# Side-chain substitutions in a minibinder against a DUF1850 protein

The target is a DUF1850 domain-containing protein from Pseudomonadota.

Target sequence: MSGLCAVAAAGLSLLTSSDDFTLAWTHSVEKVEWREDWRVESGRLHLHQASVMGSGAGMEPPPEAVLRNGRWVWHPGIAQDEIVLARSDFTADWRLCVDGVCGELHKEKGQTRLRACP

Starting binder sequence: MTVEERFKAAEKIVKDLQENPDNPDKVIELLKEYAKEFDGKQKKLLLKQAKYLEKMQKKSAKGARMAIEEAFKLVLIVFLLNL

Computed backbone of the complex, before any changes:
Amino acid sequence: MSGLCAVAAAGLSLLTSSDDFTLAWTHSVEKVEWREDWRVESGRLHLHQASVMGSGAGMEPPPEAVLRNGRWVWHPGIAQDEIVLARSDFTADWRLCVDGVCGELHKEKGQTRLRACP
Amino acid sequence: MTVEERFKAAEKIVKDLQENPDNPDKVIELLKEYAKEFDGKQKKLLLKQAKYLEKMQKKSAKGARMAIEEAFKLVLIVFLLNL
Repeated sequence: MSGLCAVAAAGLSLLTSSDDFTLAWTHSVEKVEWREDWRVESGRLHLHQASVMGSGAGMEPPPEAVLRNGRWVWHPGIAQDEIVLARSDFTADWRLCVDGVCGELHKEKGQTRLRACP
Repeated sequence: MTVEERFKAAEKIVKDLQENPDNPDKVIELLKEYAKEFDGKQKKLLLKQAKYLEKMQKKSAKGARMAIEEAFKLVLIVFLLNL
């Protein structure tokens, strides 16, 4: 079985059984949305697409990015065993999106570590 | 630096910054000190976040806290993707 799990004190906690998920965050001042489209594959997490609405927020899209539907889109092709997210108390937090439905990851704050479910 | 090395570096930086979530002066100092250890895009980001935090700190305590939290995310993003 695949899917995305959060690392918790008592072990792994299921976030979604889908192998395809998006992590999204919007900069509170510039209102620029950042998206990372991930796929669980062979026990690893693959970042197959990234996108950002315009410039700003301390980032520039790379030269290969293509403008699509108001977003600069490119394909990083990075694989990792774990995603580390910095969570927010006072600003907009990361959202987890599956099949076009977005919600909060979970209520605990600080750093959140994500892994492919066993 | 490999992707793994960049990610581990970013994780260390953010961990140190997160020990000072309500101390913008310390965060600014750390961002500037860490910037000395890198070149290119990583250095540019760290210095840019220090400047932004200085600006927001002058506006309000809430603004400083927002800038600190956003720097945590931007460090992880930019280091991972080498933007």

All structures and binding outcomes described here are computational predictions, and none comes from an assay.

## R65I

The first candidate places isoleucine at binder Arg65, a helix 4 residue that rests against target Phe90. The predicted effect on target engagement is a large reduction relative to the running best, here the starting design. The variant cannot be placed reliably on the target, so no contacts explain the loss. A β-branched side chain may suit this helical site less well than a long, flexible one.

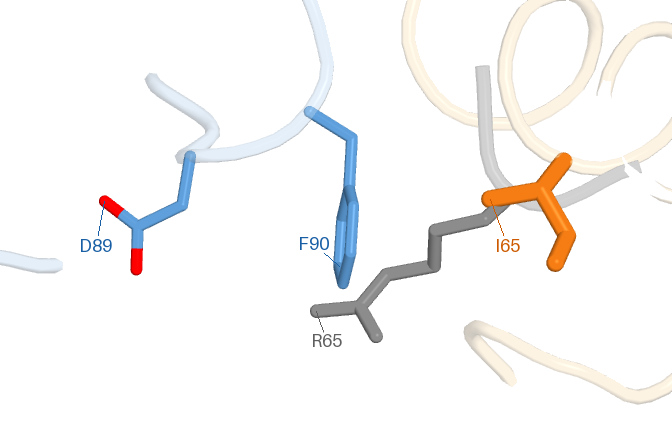
R65I beside target Asp89 and Phe90, with the old side chain in gray, the new one in orange and target residues in blue. Only one of the repeated predictions is pictured each time, with dashes for its possible hydrogen bonds; the text follows the consensus of the predictions, so the two can differ.

## E11K

Binder Glu11, on helix 1, forms a salt bridge with target Arg113 but also lies near the like charge of target Glu82. When binding is computed for E11K, the result is a large loss relative to the running best. Lys11 lies against target Val84, the salt bridge is gone, and binder Glu70 loses its hydrogen bond to target His27. A positive charge near target Arg113 probably costs more than relief of the acidic repulsion returns.

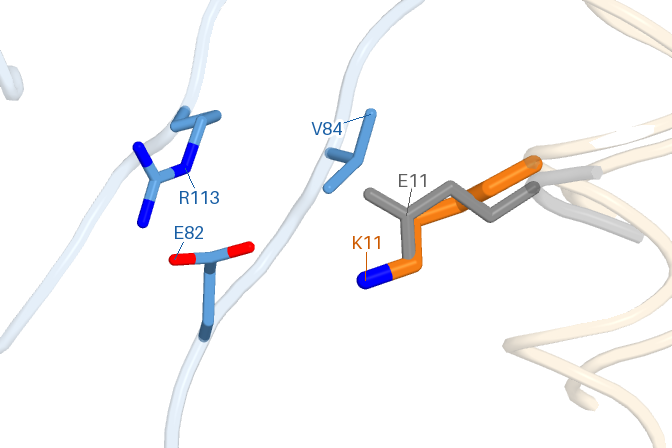
E11K with target Glu82, Val84 and Arg113.

## F7W

This substitution enlarges binder Phe7, whose ring extends from helix 1 to target Val84. With the running best as reference, F7W is predicted to be far worse. Trp7 meets target Gln80 instead, and although some polar contacts form elsewhere, binder Glu69 loses its hydrogen bonds to target Thr91. The indole may be too bulky here, shifting the way the binder sits.

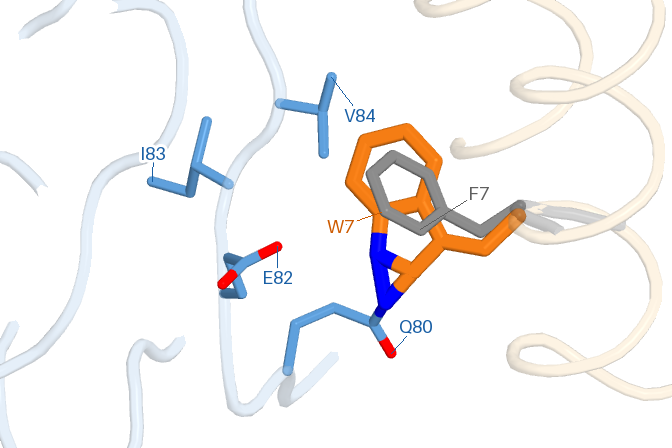
F7W with target Gln80, Glu82, Ile83 and Val84.

## E70D

Binder Glu70, on helix 4, touches target Trp25, His27 and Thr91, and hydrogen-bonds to His27 and to both the side chain and backbone of Ser28. In silico, shortening it to aspartate should raise affinity for the target.

Asp70 keeps those hydrogen bonds and sits against target Ser28 in place of Thr91. Binder Met66 also reaches Ser28, and binder Lys73 gains a salt bridge with target Asp93. The same carboxylate on a shorter stem plausibly lets helix 4 settle more snugly. E70D is carried forward.

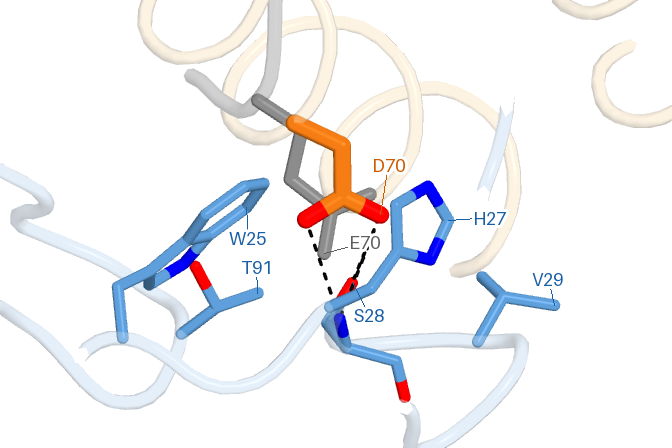
E70D with target Trp25, His27, Ser28, Val29 and Thr91.

## K73R

Binder Lys73, on helix 4, lies against target Trp25, Ala86 and Trp94, pairs with Asp93, and hydrogen-bonds to Ser88 and the Ala86 backbone. Against the target, the K73R variant is predicted to perform far worse than the running best.

Arg73 retains target Trp25 and the Ala86 backbone bond, and finds new hydrogen bonds to Thr91 and the Ala92 backbone. However, it gives up Trp94, Ser88 and the salt bridge. Positive charge alone appears insufficient, perhaps because the broad guanidinium group cannot fit where the compact amine does.

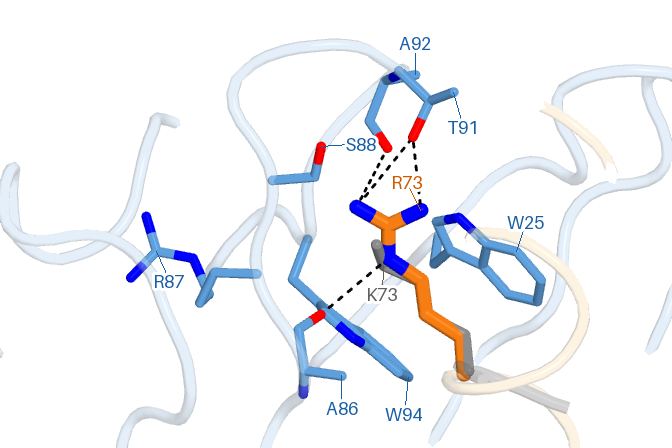
K73R with target Trp25, Ala86, Ser88, Thr91, Ala92 and Trp94.

## F7Q

Glutamine now replaces binder Phe7, exchanging the ring on target Val84 for a flexible amide. Relative to the running best, the predicted affinity of this candidate is raised. Gln7 only grazes target Gln80 and Val84, while binder Arg65 gains a salt bridge with target Asp89 and binder Leu83 leaves target Pro62.

The local contacts explain little, but together with F7W the result suggests that this position prefers less bulk or more polarity. F7Q joins E70D in the running best.

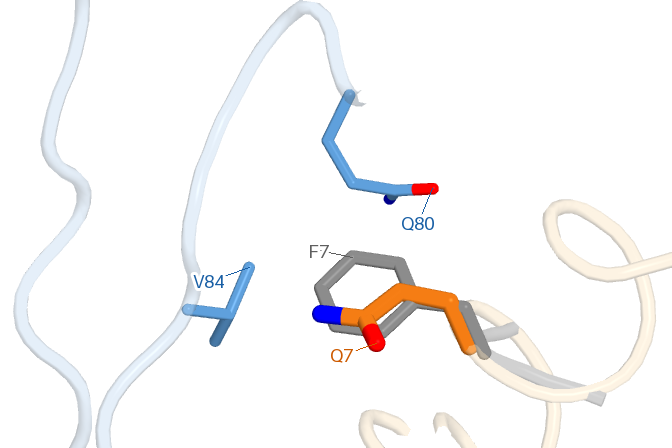
F7Q with target Gln80 and Val84.

## R65W

Binder Arg65, which now pairs with target Asp89 as well as touching Phe90, is changed to tryptophan. Modelled target engagement is greatly reduced relative to the running best. Trp65 still meets target Phe90 but cannot form the salt bridge, and binder Lys73 loses its own with target Asp93. Because isoleucine is also disfavored in a design lacking the Asp89 pairing, arginine's flexibility may matter alongside its charge.

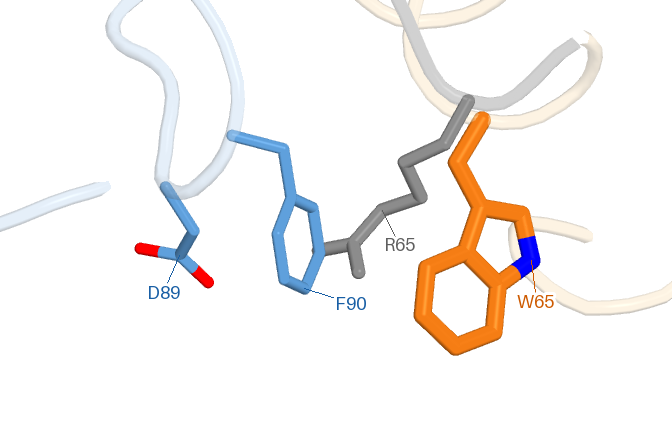
R65W with target Asp89 and Phe90.

## K73V

Valine at binder position 73 removes both the amine that engages target Ser88 and Asp93 and much of the chain lying along Trp25 and Trp94. The computed result for binding is a large loss relative to the running best. No dependable bound arrangement emerges. Valine presumably lacks both the reach and the polar tip that this site uses.

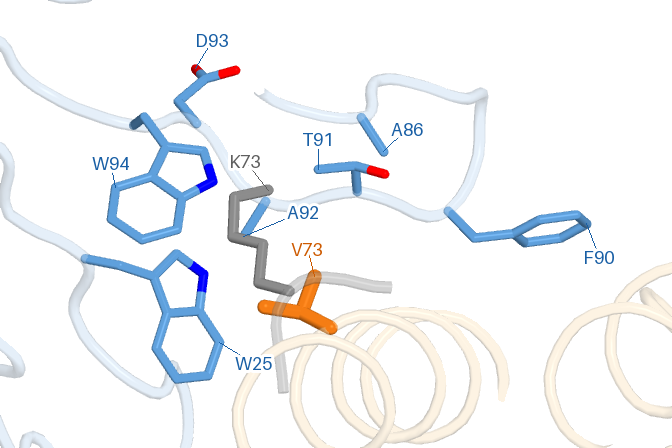
K73V with target Trp25, Ala86, Phe90, Thr91, Ala92, Asp93 and Trp94.

## K73L

This candidate replaces binder Lys73 with leucine, offering more hydrocarbon than valine to the same target tryptophans. Compared with the running best, K73L is predicted to be far worse. Its placement on the target is again uncertain. Taken together, the substitutions at this position suggest a need for both a slender aliphatic chain and a small charged end, so Lys73 stays.

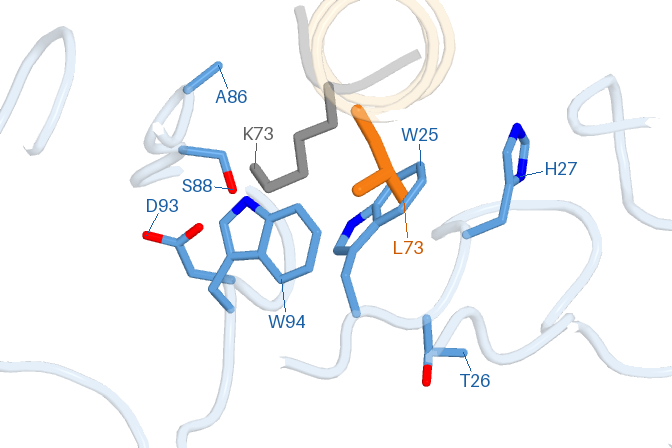
K73L laid onto the earlier design's pose, with target Trp25, Ala86, Ser88, Asp93 and Trp94.

## F72W

Binder Phe72, on helix 4, makes only glancing contact with target Ala86 and Arg87. In silico, F72W should leave affinity about unchanged. The larger ring does lie against target Arg87, and binder Glu69 gains contact with target Thr91. Position 72 may be too peripheral for the added surface to matter, and phenylalanine is retained.

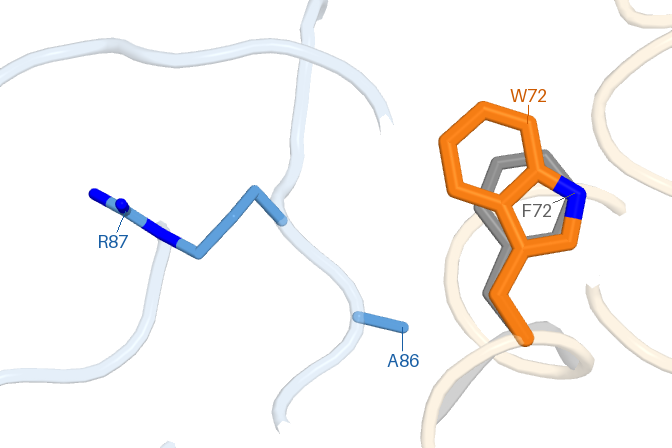
F72W with target Ala86 and Arg87.

## L80V

Near the end of helix 4, binder Leu80 rests on target Ile78 and Gln80. Against the target, the smaller L80V variant is expected to perform better than the running best.

Val80 scarcely reaches either residue, and binder Leu81 loses contact with target Pro76. On helix 1, however, binder Val3 now touches target Gln80 and binder Gln7 hydrogen-bonds to it. Trimming the side chain may make room for that helix to approach, even though binder Glu4 ends up near the like-charged target Asp81. L80V is carried forward with E70D and F7Q.

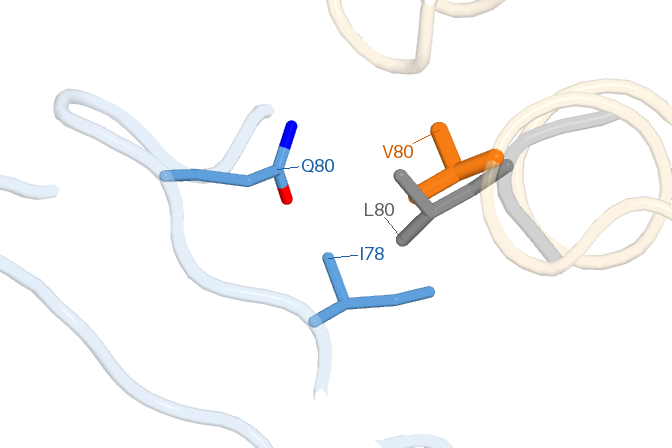
L80V with target Ile78 and Gln80.

## E4Q

Consider E4Q, which neutralizes the helix 1 glutamate of the binder that lies near target Asp81. Relative to the running best, predicted affinity is neither clearly raised nor lowered. Gln4 hydrogen-bonds to target Gln80, while binder Tyr52 loses contact with target Val29. These changes may offset each other, or the repulsion may be weak to begin with. The substitution is not kept.

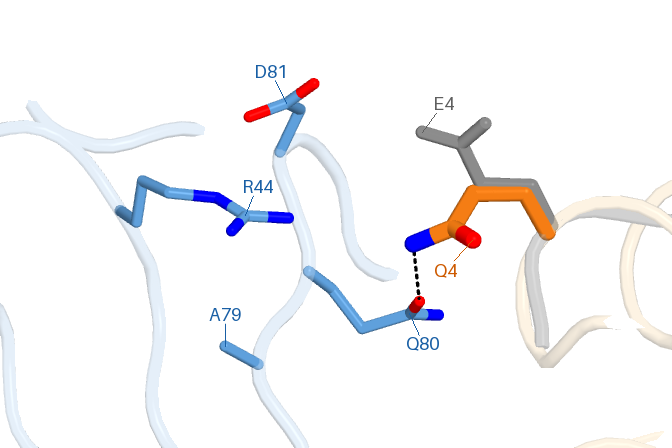
E4Q with target Arg44, Ala79, Gln80 and Asp81.

## E11M

In the running best, binder Glu11 touches target Val84, pairs with Arg113 and bonds through its backbone to Gln111. With methionine in its place, modelled target engagement is comparable to that of the running best.

Met11 keeps the Val84 contact and backbone bond and adds packing against target Gln111, which may compensate for the missing salt bridge. That pairing thus seems dispensable, pointing to the introduced positive charge as the likelier problem in E11K. Glu11 remains.

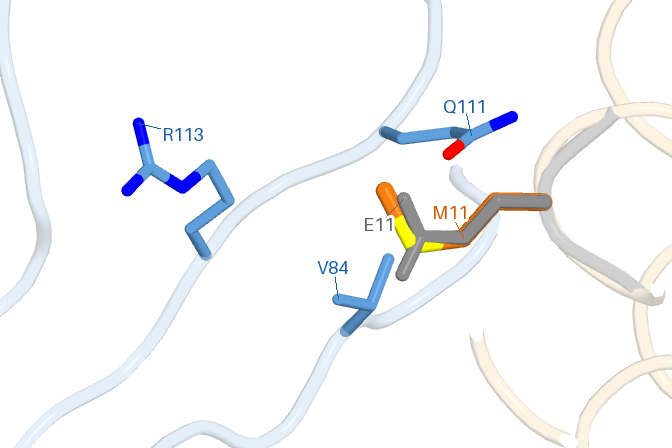
E11M with target Val84, Gln111 and Arg113.

## E69T

From helix 4, binder Glu69 lies against target Ser88 and Phe90. Despite the nearby charge of target Asp89, it hydrogen-bonds to the backbone of Asp89, Phe90 and Thr91 and to the Thr91 side chain. When binding is computed for E69T, the result is a loss relative to the running best.

Thr69 touches target Ser88 and Thr91 but makes none of those bonds. A carboxylate can accept hydrogen bonds from several backbone amides in a loop, an arrangement that the short threonine probably cannot reproduce.

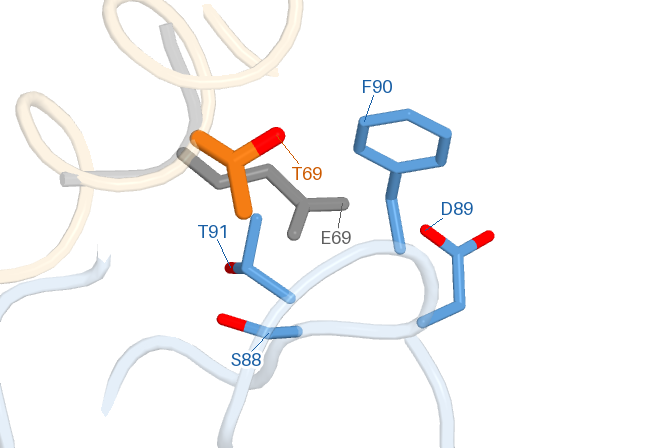
E69T with target Ser88, Asp89, Phe90 and Thr91.

## L45F

Binder Leu45, on helix 3, just brushes target Gly58. Set against the running best, L45F is predicted to be roughly equivalent. Phe45 makes fuller contact with that glycine and binder Leu81 reaches target Trp74, but binder Tyr52 and Met56 both part from target Val29. Packing seems to be redistributed with no net benefit, and leucine is retained.

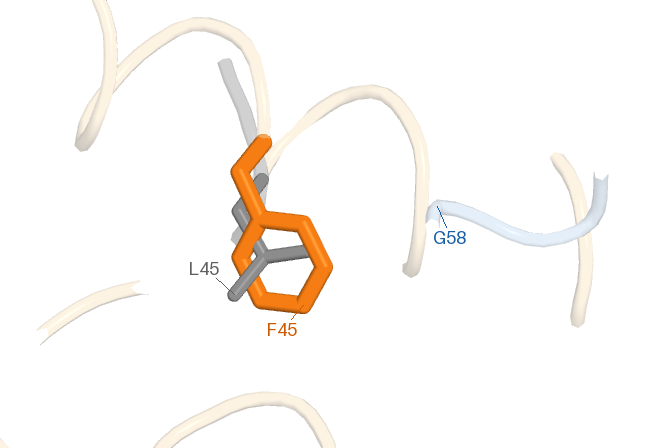
L45F with target Gly58.

## Q18H

Binder Gln18, on helix 1, touches target Gly110 and hydrogen-bonds to the backbone of both Arg87 and Gly110. In silico, Q18H should lower affinity for the target. His18 keeps the contact with Gly110 but neither hydrogen bond. The rigid ring probably cannot bridge the two target loops as the flexible amide does, so Gln18 stays.

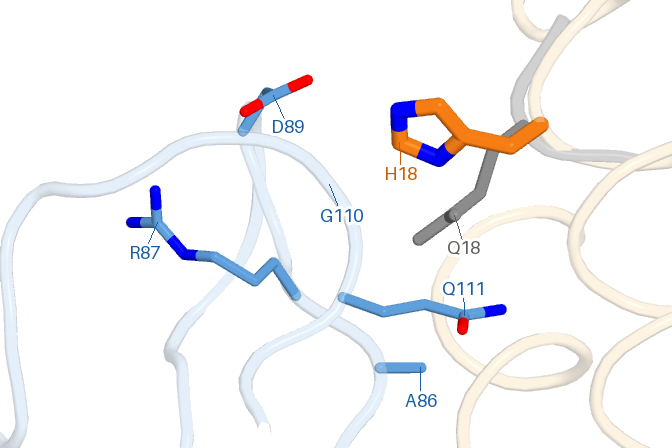
Q18H with target Ala86, Arg87, Asp89, Gly110 and Gln111.

## F7Q, E70D and L80V together

The best design of the series carries F7Q, E70D and L80V. It is predicted to bind far better than the starting design, and its interface is modelled with confidence.

Final binder sequence: MTVEERQKAAEKIVKDLQENPDNPDKVIELLKEYAKEFDGKQKKLLLKQAKYLEKMQKKSAKGARMAIEDAFKLVLIVFVLNL

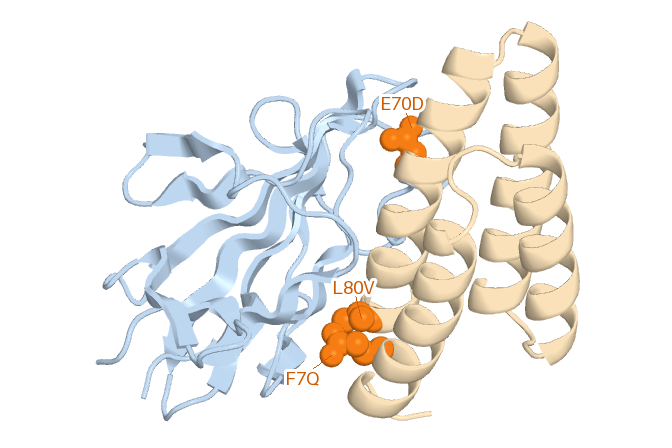
The whole final complex, with the target in pale blue, the binder in pale orange and the side chains that differ from the start as orange spheres.

The predictions favor a binder whose helix 4 presents closely fitted polar side chains. Position 73 prefers lysine, which runs along target Trp25 and Trp94 to reach Ser88 and Asp93. Position 70 does better with aspartate than glutamate against target His27 and Ser28. Glutamate at 69 engages the target backbone from Asp89 to Thr91, and arginine at 65 suits the site beside target Phe90. Binder Leu74, Ile77, Leu81 and Leu83 cover a hydrophobic surface that includes target Trp25 and Trp34, although no substitution tests them.

Around this core, the models favor glutamine at binder positions 7 and 18 for hydrogen bonding, a small valine at 80, and either glutamate or methionine at 11. Larger aromatic side chains at 45 and 72, or a neutral amide at 4, bring no clear predicted gain. The predictions argue against lysine at 11, tryptophan at 7, hydrophobic replacements at 65, any of the tested replacements for Lys73, and side chains at 18 or 69 that give up hydrogen bonds to the target backbone.